The starting design is a nanobody that finds no well-defined position on its target, an HTH hxlR-type domain-containing protein. Every structure and effect described here comes from a computed prediction of the interface, not from measurement.

The target is: MATPHFHIPQAARDVYSASCPCRLVLDLLADKWSALALGALEAGPVRFGAIKTRLDGISPKVLTAVLRRLEKNELITRTIYPAVPLHVEYELTDLGRDACVPLGSLLSWVEDNVERFPDLP

The starting nanobody is: QLQLVESGGGLVQAGGSLRLSCTASGSIGDAGWFRQGPGKEREFVAVISDSPSYPYYVDSVKGRFTISRDNAKNTLYLQMNSLKSEDTAVYYCAAEGSDDLGEFYWGKGTRVTVSS

Co-folded model of the target and the binder:
């Protein structure tokens, strides 16, 4: 268990298997706020406050948890700018940009089809 | 709200050393030290990232000042060696709270006076 990531053969990758680590990746990316945060970063590096403003309705505590989880999984990076005031910007990694492709398709489908769901609470 | 309290300032002769401490009321994320000299604007001195912990310094203090942190004590330090008269300033600590990234909080400052 001390080794870093190892390569999983393609034949063993199965999202319908409870033992496949791909389910953990799905859990990470299927979170509403995580998907939206990644999308908010597509145009380039962004400060926390701008991400929060675009993700209308998110609390600072929830956004903090989301960004820390995305950073831990190397989907985003953060850069400290030593200015007055001190500030931080978040940016997609190459992996994060790759993940934005399928997630962007999902978000667009939701926007295009929301009227087909008239009974939502 | 994260509260920050600086300590360790005082009067020291040129060439001397001081160690500043900044104790936070809770867990801190990225943090740094700033200073404001007489008649000057507040300027950046040193920052240290949270994870991984990496320091960055303004050029005028490189090799003389060392920033460090003790997360178990919610405390940020600035070791200042080889002090010069131009280091005379009020020193402020600033830190991001672990639970509300994007907001930086400031201490009240501690005065450092370097005499010749």
């Amino acid at each position: 268990m001390a080794t870093p990531h190892f390569h999983i053969p393609q034949a063993a990758r199965d999202v319908y298997s409870a033992s496949c680590p791909c389910r953990l990746v799905l859990d990470l990316l299927a979170d509403k706020w995580s998907a939206l945060a990644l999308g908010a970063l597509e145009a380039g590096p962004v400060r926390f406050g701008a991400i929060k403003t675009r993700l209308d309705g998110i609390s600072p505590k929830v956004l903090t948890a989301v960004l820390r989880r995305l950073e831990k999984n190397e989907l985003i990076t953060r850069t400290i700018y030593p200015a007055v005031p001190l500030h931080v910007e978040y940016e997609l990694t190459d992996l994060g940009r790759d993940a934005c492709v399928p997630l962007g398709s999902l978000l667009s489908w939701v926007e295009d089809n929301v009227e087909r769901f008239p009974d939502l609470p | 709200q994260l509260q920050l309290v600086e300590s360790g300032g005082g009067l020291v002769q040129a060439g001397g050393s001081l160690r500043l401490s900044c104790t936070a009321s809770g867990s801190i994320g990225d943090a740094g030290w700033f200073r404001q000299g007489p008649g000057k604007e507040r300027e950046f001195v040193a920052v240290i990232s949270d994870s991984p912990s990496y320091p960055y310094y303004v050029d005028s203090v490189k090799g003389r000042f060392t920033i460090s942190r003790d997360n178990a004590k919610n405390t940020l330090y600035l070791q200042m060696n080889s002090l010069k008269s131009e280091d005379t300033a009020v020193y402020y600590c600033a830190a991001e709270g672990s639970d509300d990234l994007g907001e930086f909080y400031w201490g009240k400052g501690t005065r450092v006076t370097v005499s010749s």

Numbering is sequential along each chain and follows no antibody scheme. Replacements are always in the binder.

The first step is S98E/L101W/F104L, all in CDR3, where the old residues have no assignable contacts. The variant ranks worse than the start. Adding an acid and relocating the aromatic bulk leaves the pose uncertain, so contacts cannot explain the loss.

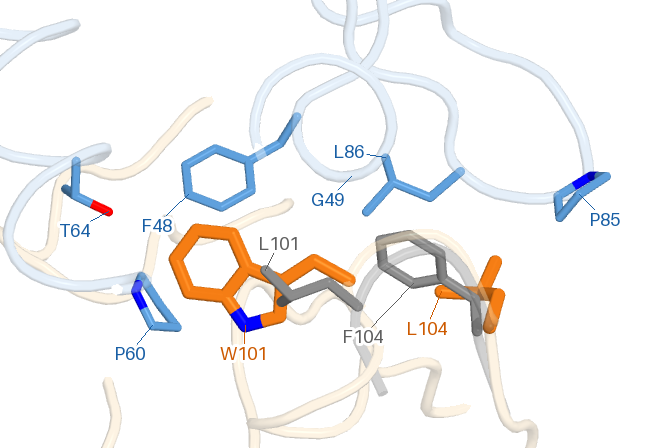
L101W and F104L near target Phe48, Thr64 and Leu86, with the old binder laid onto the new pose, old side chains gray, new ones orange and target residues blue. Throughout, dashed lines are the polar contacts of just the one model drawn; the discussion ignores those that don't recur across predictions.

Next, D30Q/S98Q/F104A removes a CDR1 charge, lengthens a CDR3 serine and strips away an aromatic ring, again at positions without known partners. It is a poorer predicted binder than the start and is still not reliably placed.

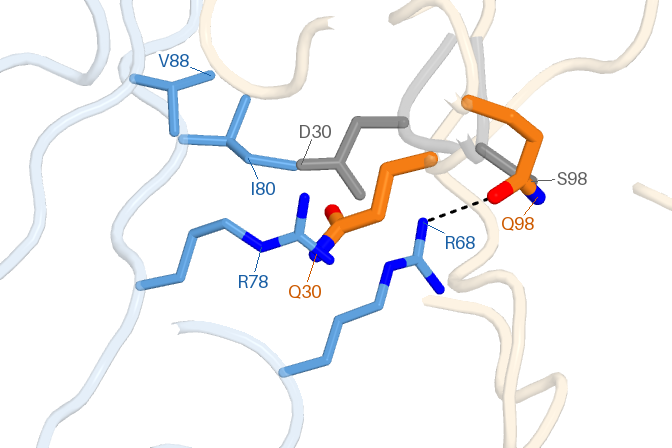
D30Q and S98Q with target Arg68, Arg78, Ile80 and Val88.

S49Y/S98D/L101M puts a ring in CDR2, and an acid and a flexible hydrophobic chain in CDR3. This is expected to be a weaker binder than the start, with no trustworthy interface to show why.

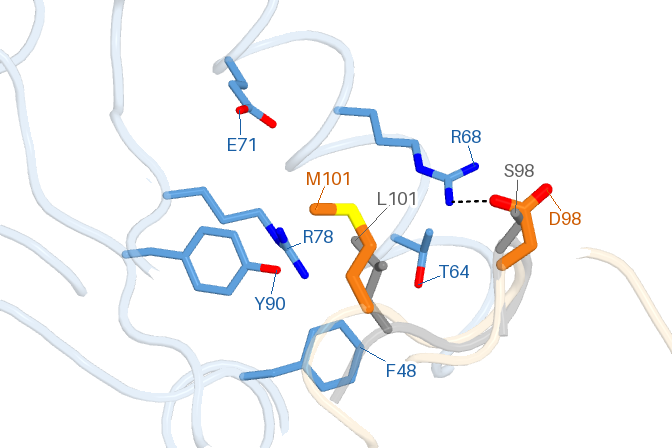
L101M and S98D with target Phe48, Thr64, Arg68 and Arg78.

S49D/E96Q adds a negative charge in CDR2 while removing one from the base of CDR3. The ranking is essentially unchanged and the pose remains unsettled, so the start stays the running best.

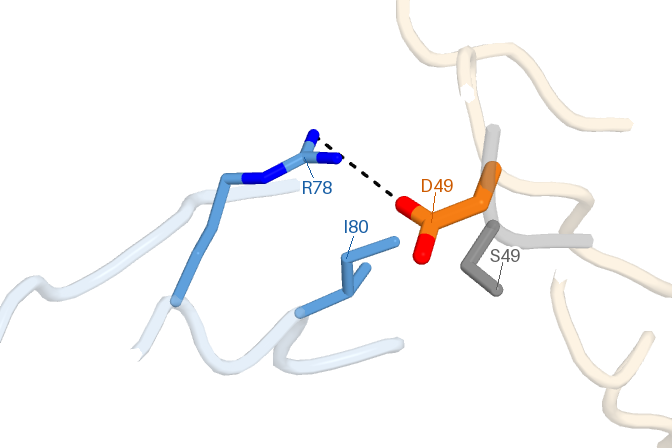
S49D with target Arg78 and Ile80.

S49R/D100M/L101V makes the binder more positive and shortens the leucine. It ranks worse. Charge could be involved, but no dependable contacts support that guess.

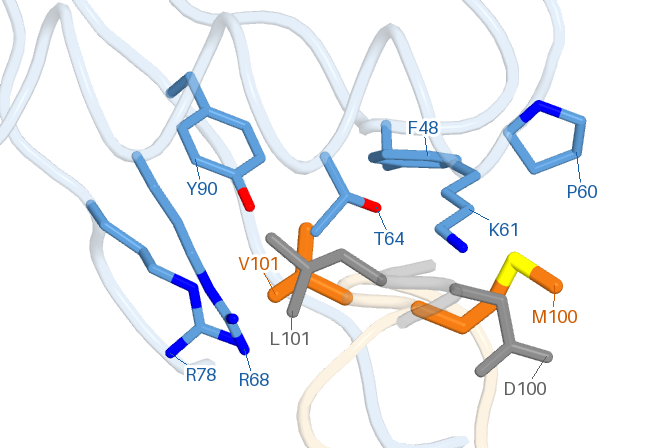
L101V and D100M with target Phe48, Pro60, Lys61 and Thr64.

D30E/L101V/G102I lengthens the CDR1 acid and places two beta-branched residues side by side in CDR3. The result is a poorer predicted binder than the start. Such residues restrict the backbone, although the uncertain pose leaves the cause open.

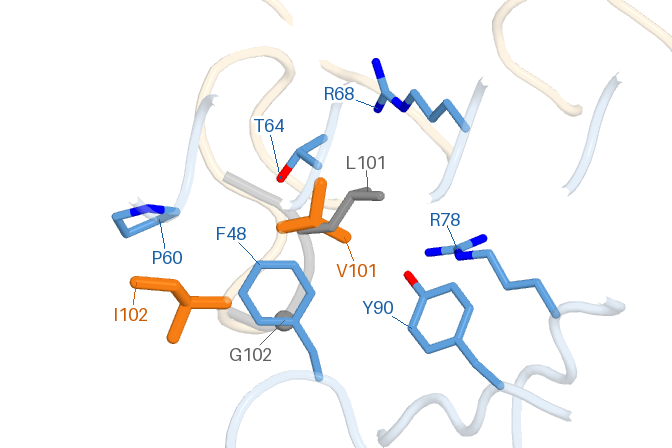
L101V and G102I with target Phe48, Pro60, Thr64 and Arg68.

P52G/G102S gives CDR2 more backbone freedom and CDR3 less. Weaker binding than the start is expected, and the nanobody still has no definite placement.

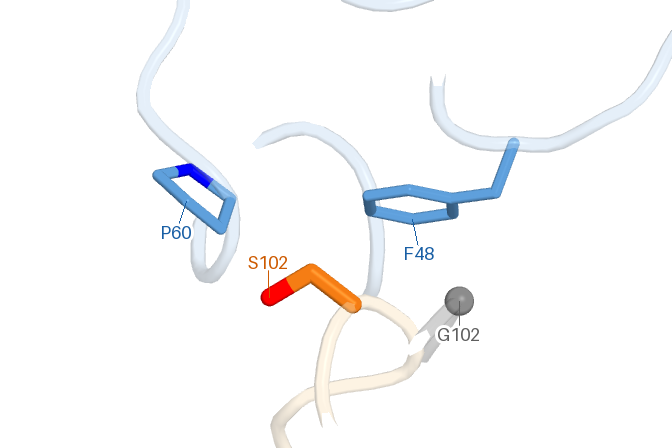
G102S with target Phe48 and Pro60.

G29F/S98A/G102S, also made from the start, changes three small residues with no established contacts. It ranks better and becomes the running best. A defined pose now appears: binder Phe29 lies against target Arg68 and Arg78, Ala98 makes a backbone hydrogen bond to target Arg68, and Ser102 rests on target Phe48. An aromatic ring suits the flat guanidinium groups of arginines, making Phe29 a plausible anchor. No replacement is isolated here, however, and G102S was also part of the preceding loss.

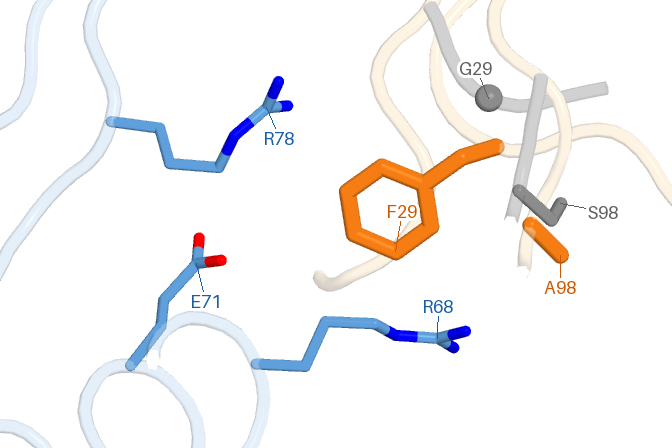
S98A and G29F with target Arg68, Glu71 and Arg78.

With those three carried forward, D100L replaces an aspartate that only grazes target Pro60 and Thr64. The variant is a far poorer predicted binder, and its pose becomes uncertain. Such light contacts do not explain so large a drop. The aspartate may support the loop's shape or complement the positive charge of nearby target Lys61.

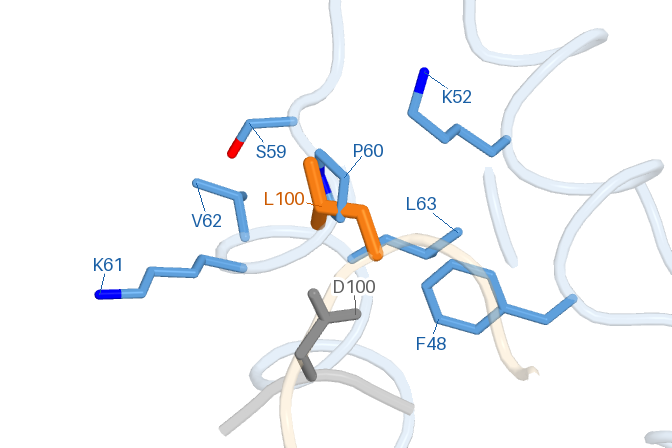
D100L laid onto the earlier design's pose, with target Lys52, Pro60 and Lys61.

A98L/L101D changes the alanine bonded to target Arg68, along with a leucine that nestles among target Phe48, Thr64 and Arg68 and makes a backbone hydrogen bond to Thr64. This ranks far worse than the running best, leaving no reliable interface. Burying a charge where leucine sat is probably costly, and extra bulk at 98 could also crowd the loop.

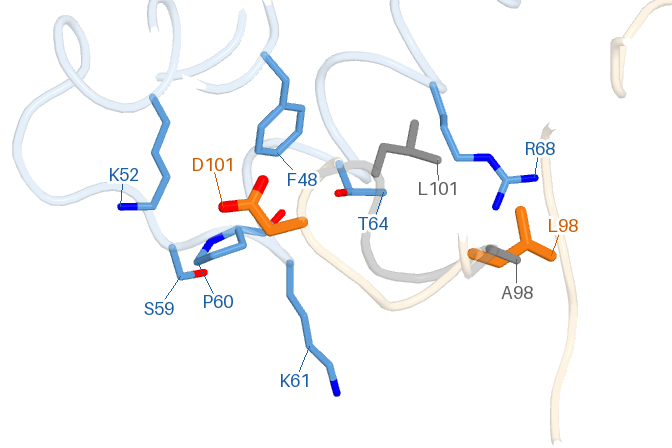
L101D and A98L laid onto the earlier design's pose, with target Phe48, Thr64 and Arg68.

L101P changes only that leucine, with its packing and its bond to target Thr64. The variant is expected to be a weaker binder, and it loses the defined pose. Proline has less reach, constrains the backbone and lacks an amide hydrogen, any of which could disturb this contact.

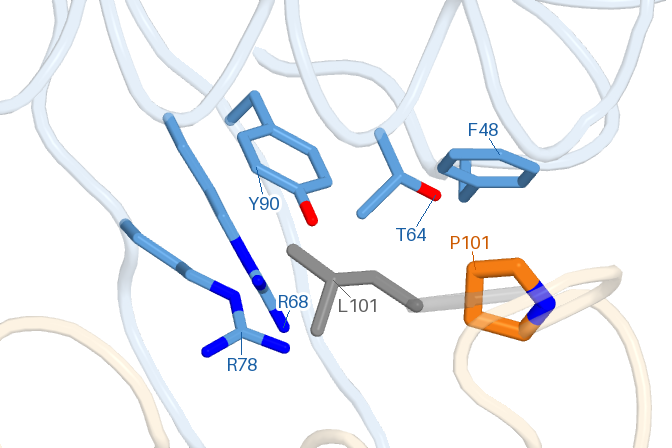
L101P with target Phe48, Thr64 and Arg68.

In CDR2, S51M replaces a serine in marginal contact with target Glu71. It ranks worse, and the placement is again doubtful. A small polar residue may suit this spot better than a long greasy one, though the contact evidence is thin.

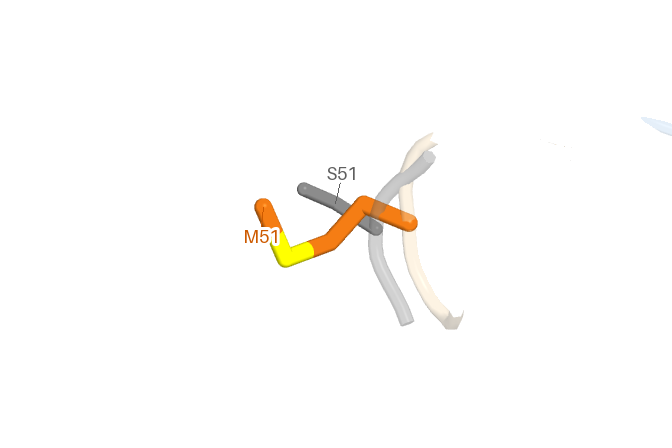
S51M, with no target residue close enough to be drawn.

V47L/G97D alters a valine that leans on target Ile80 and a glycine with no persistent target contact. This is a far better predicted binder, and both replacements join the running best. Binder Leu47 still meets Ile80, while Asp97 finds no steady partner, so the contacts do not account for the gain. Leucine might fill the space more snugly, or aspartate might restrain CDR3 and complement a basic surface.

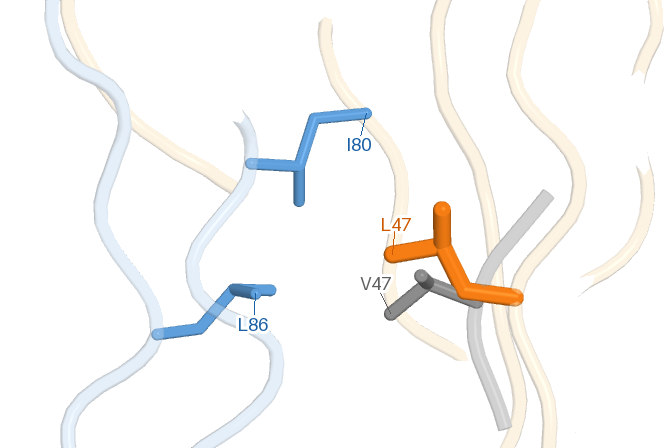
V47L with target Ile80 and Leu86.

L47N/L101I/F104M changes three hydrophobic contacts: Leu47 on target Ile80, Leu101 on target Phe48, Thr64 and Arg68, and Phe104 on target Leu86 and Val88. Much weaker binding is expected, and no clear pose survives. A polar amide facing isoleucine, altered branching and a missing ring could each spoil the packing, but their effects cannot be separated.

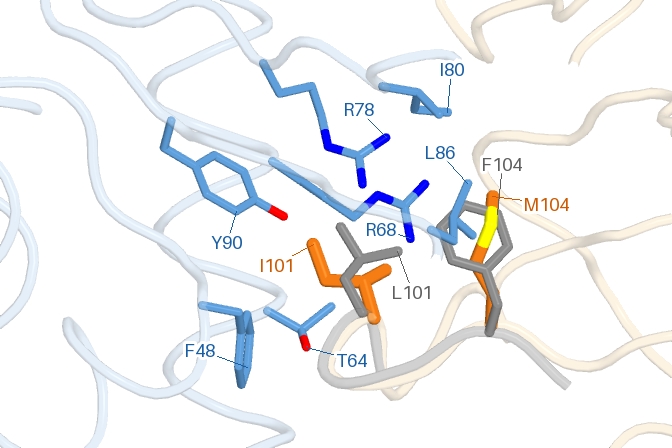
L101I and F104M with target Phe48, Thr64, Arg68 and Leu86.

L47V/S102G restores two starting residues, at positions touching target Ile80 and Phe48 respectively. It ranks far worse and can no longer be placed with confidence. Since Asp97 and Phe29 are still present, Leu47, Ser102 or both evidently matter. Valine at 47 allowed a defined pose earlier, which hints at a role for the serine without proving it.

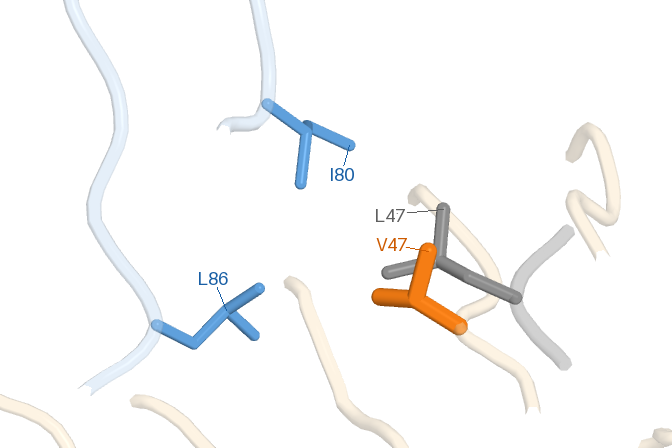
L47V with target Ile80 and Leu86.

P55T/E96Q replaces a proline with no lasting target contact and a glutamate that forms a salt bridge with target Arg78. The pair gives a better predicted binder and is carried forward. Thr55 has no steady partner either, and Gln96 only brushes Arg78. Elsewhere, binder framework residues Phe34, Arg42 and Phe44 gain contacts with target Pro85, Val84 and Leu86 respectively, while binder Asp30 leaves target Ile80. Broader packing on this hydrophobic loop may outweigh the lost salt bridge. E96Q made no clear difference alongside S49D, so it cannot take the credit alone.

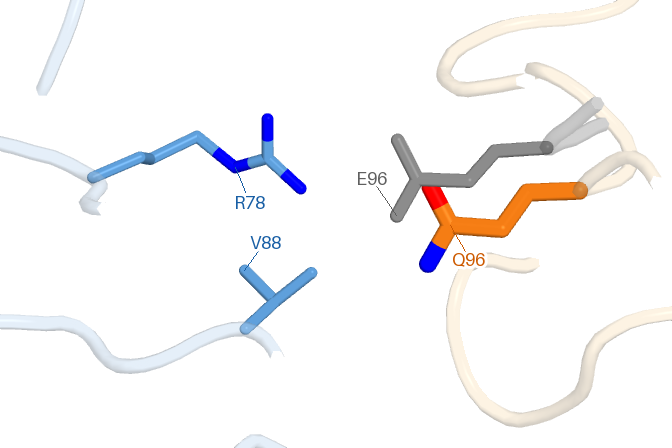
E96Q with target Arg78 and Val88.

P52G, this time by itself, removes a proline that sits against target Ile80. The variant is expected to be a stronger binder and becomes the running best. Gly52 makes no consistent contact, but binder Asp50 gains a salt bridge with target Arg78, and Asp30 returns to Ile80. In exchange, binder Ser51 loses its hydrogen bond to target Glu71 and its backbone bond to Arg78, and Leu101 comes off target Arg68. A more flexible CDR2 probably lets Asp50 reach the arginine. The same replacement ranked worse with G102S in the starting design, so its benefit seems to depend on the interface built since.

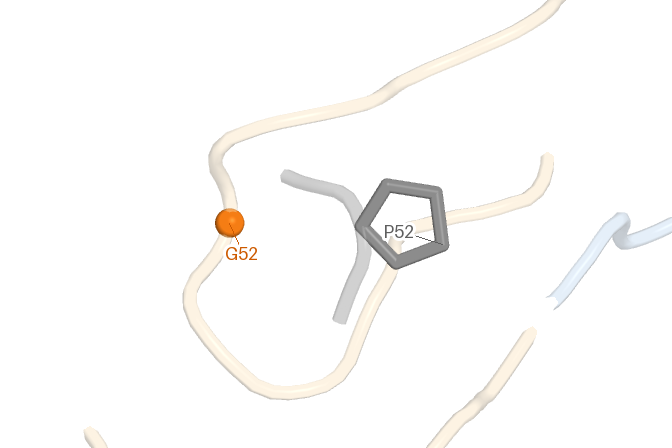
P52G with the old binder laid onto the new pose and no target residue near enough to be drawn.

That design is the overall best, carrying G29F/V47L/P52G/P55T/E96Q/G97D/S98A/G102S. It ranks far better than the start and has a confidently predicted interface.

Its sequence is: QLQLVESGGGLVQAGGSLRLSCTASGSIFDAGWFRQGPGKEREFVALISDSGSYTYYVDSVKGRFTISRDNAKNTLYLQMNSLKSEDTAVYYCAAQDADDLSEFYWGKGTRVTVSS

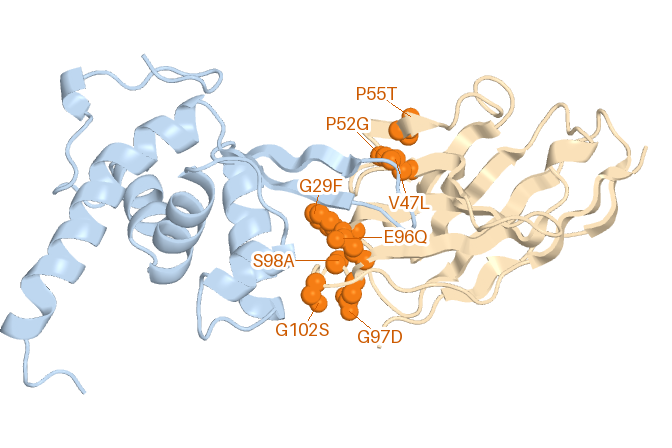
The whole final complex, with the target pale blue, the binder pale orange and side chains that differ from the start as orange spheres.

For this target, the predictions favor a binder that covers three patches. At the basic patch of target Arg68 and Arg78, they favor an aromatic ring at binder position 29, acids at 30 and 50 to pair with Arg78, and a small alanine at 98 making a backbone bond to Arg68. A salt bridge from position 96 appears dispensable.

At target Phe48 and Thr64, they favor leucine at binder position 101, flanked by Asp100 and Ser102. The hydrophobic stretch from target Ile80 to Val88 takes Leu47 and the binder's aromatic Phe34, Phe44, Tyr56, Phe104 and Trp106, with binder Arg42 against target Val84. Glycine at 52 helps in this setting, apparently indirectly, while Thr55, Gln96 and Asp97 are supported only as members of paired replacements.

The changes to avoid are leucine at 100, methionine at 51 and proline at 101, each of which ranks worse alone. Combined replacements also argue against a charge at 101 with bulk at 98, and against shrinking or reshaping the side chains that pack from 47, 102 and 104.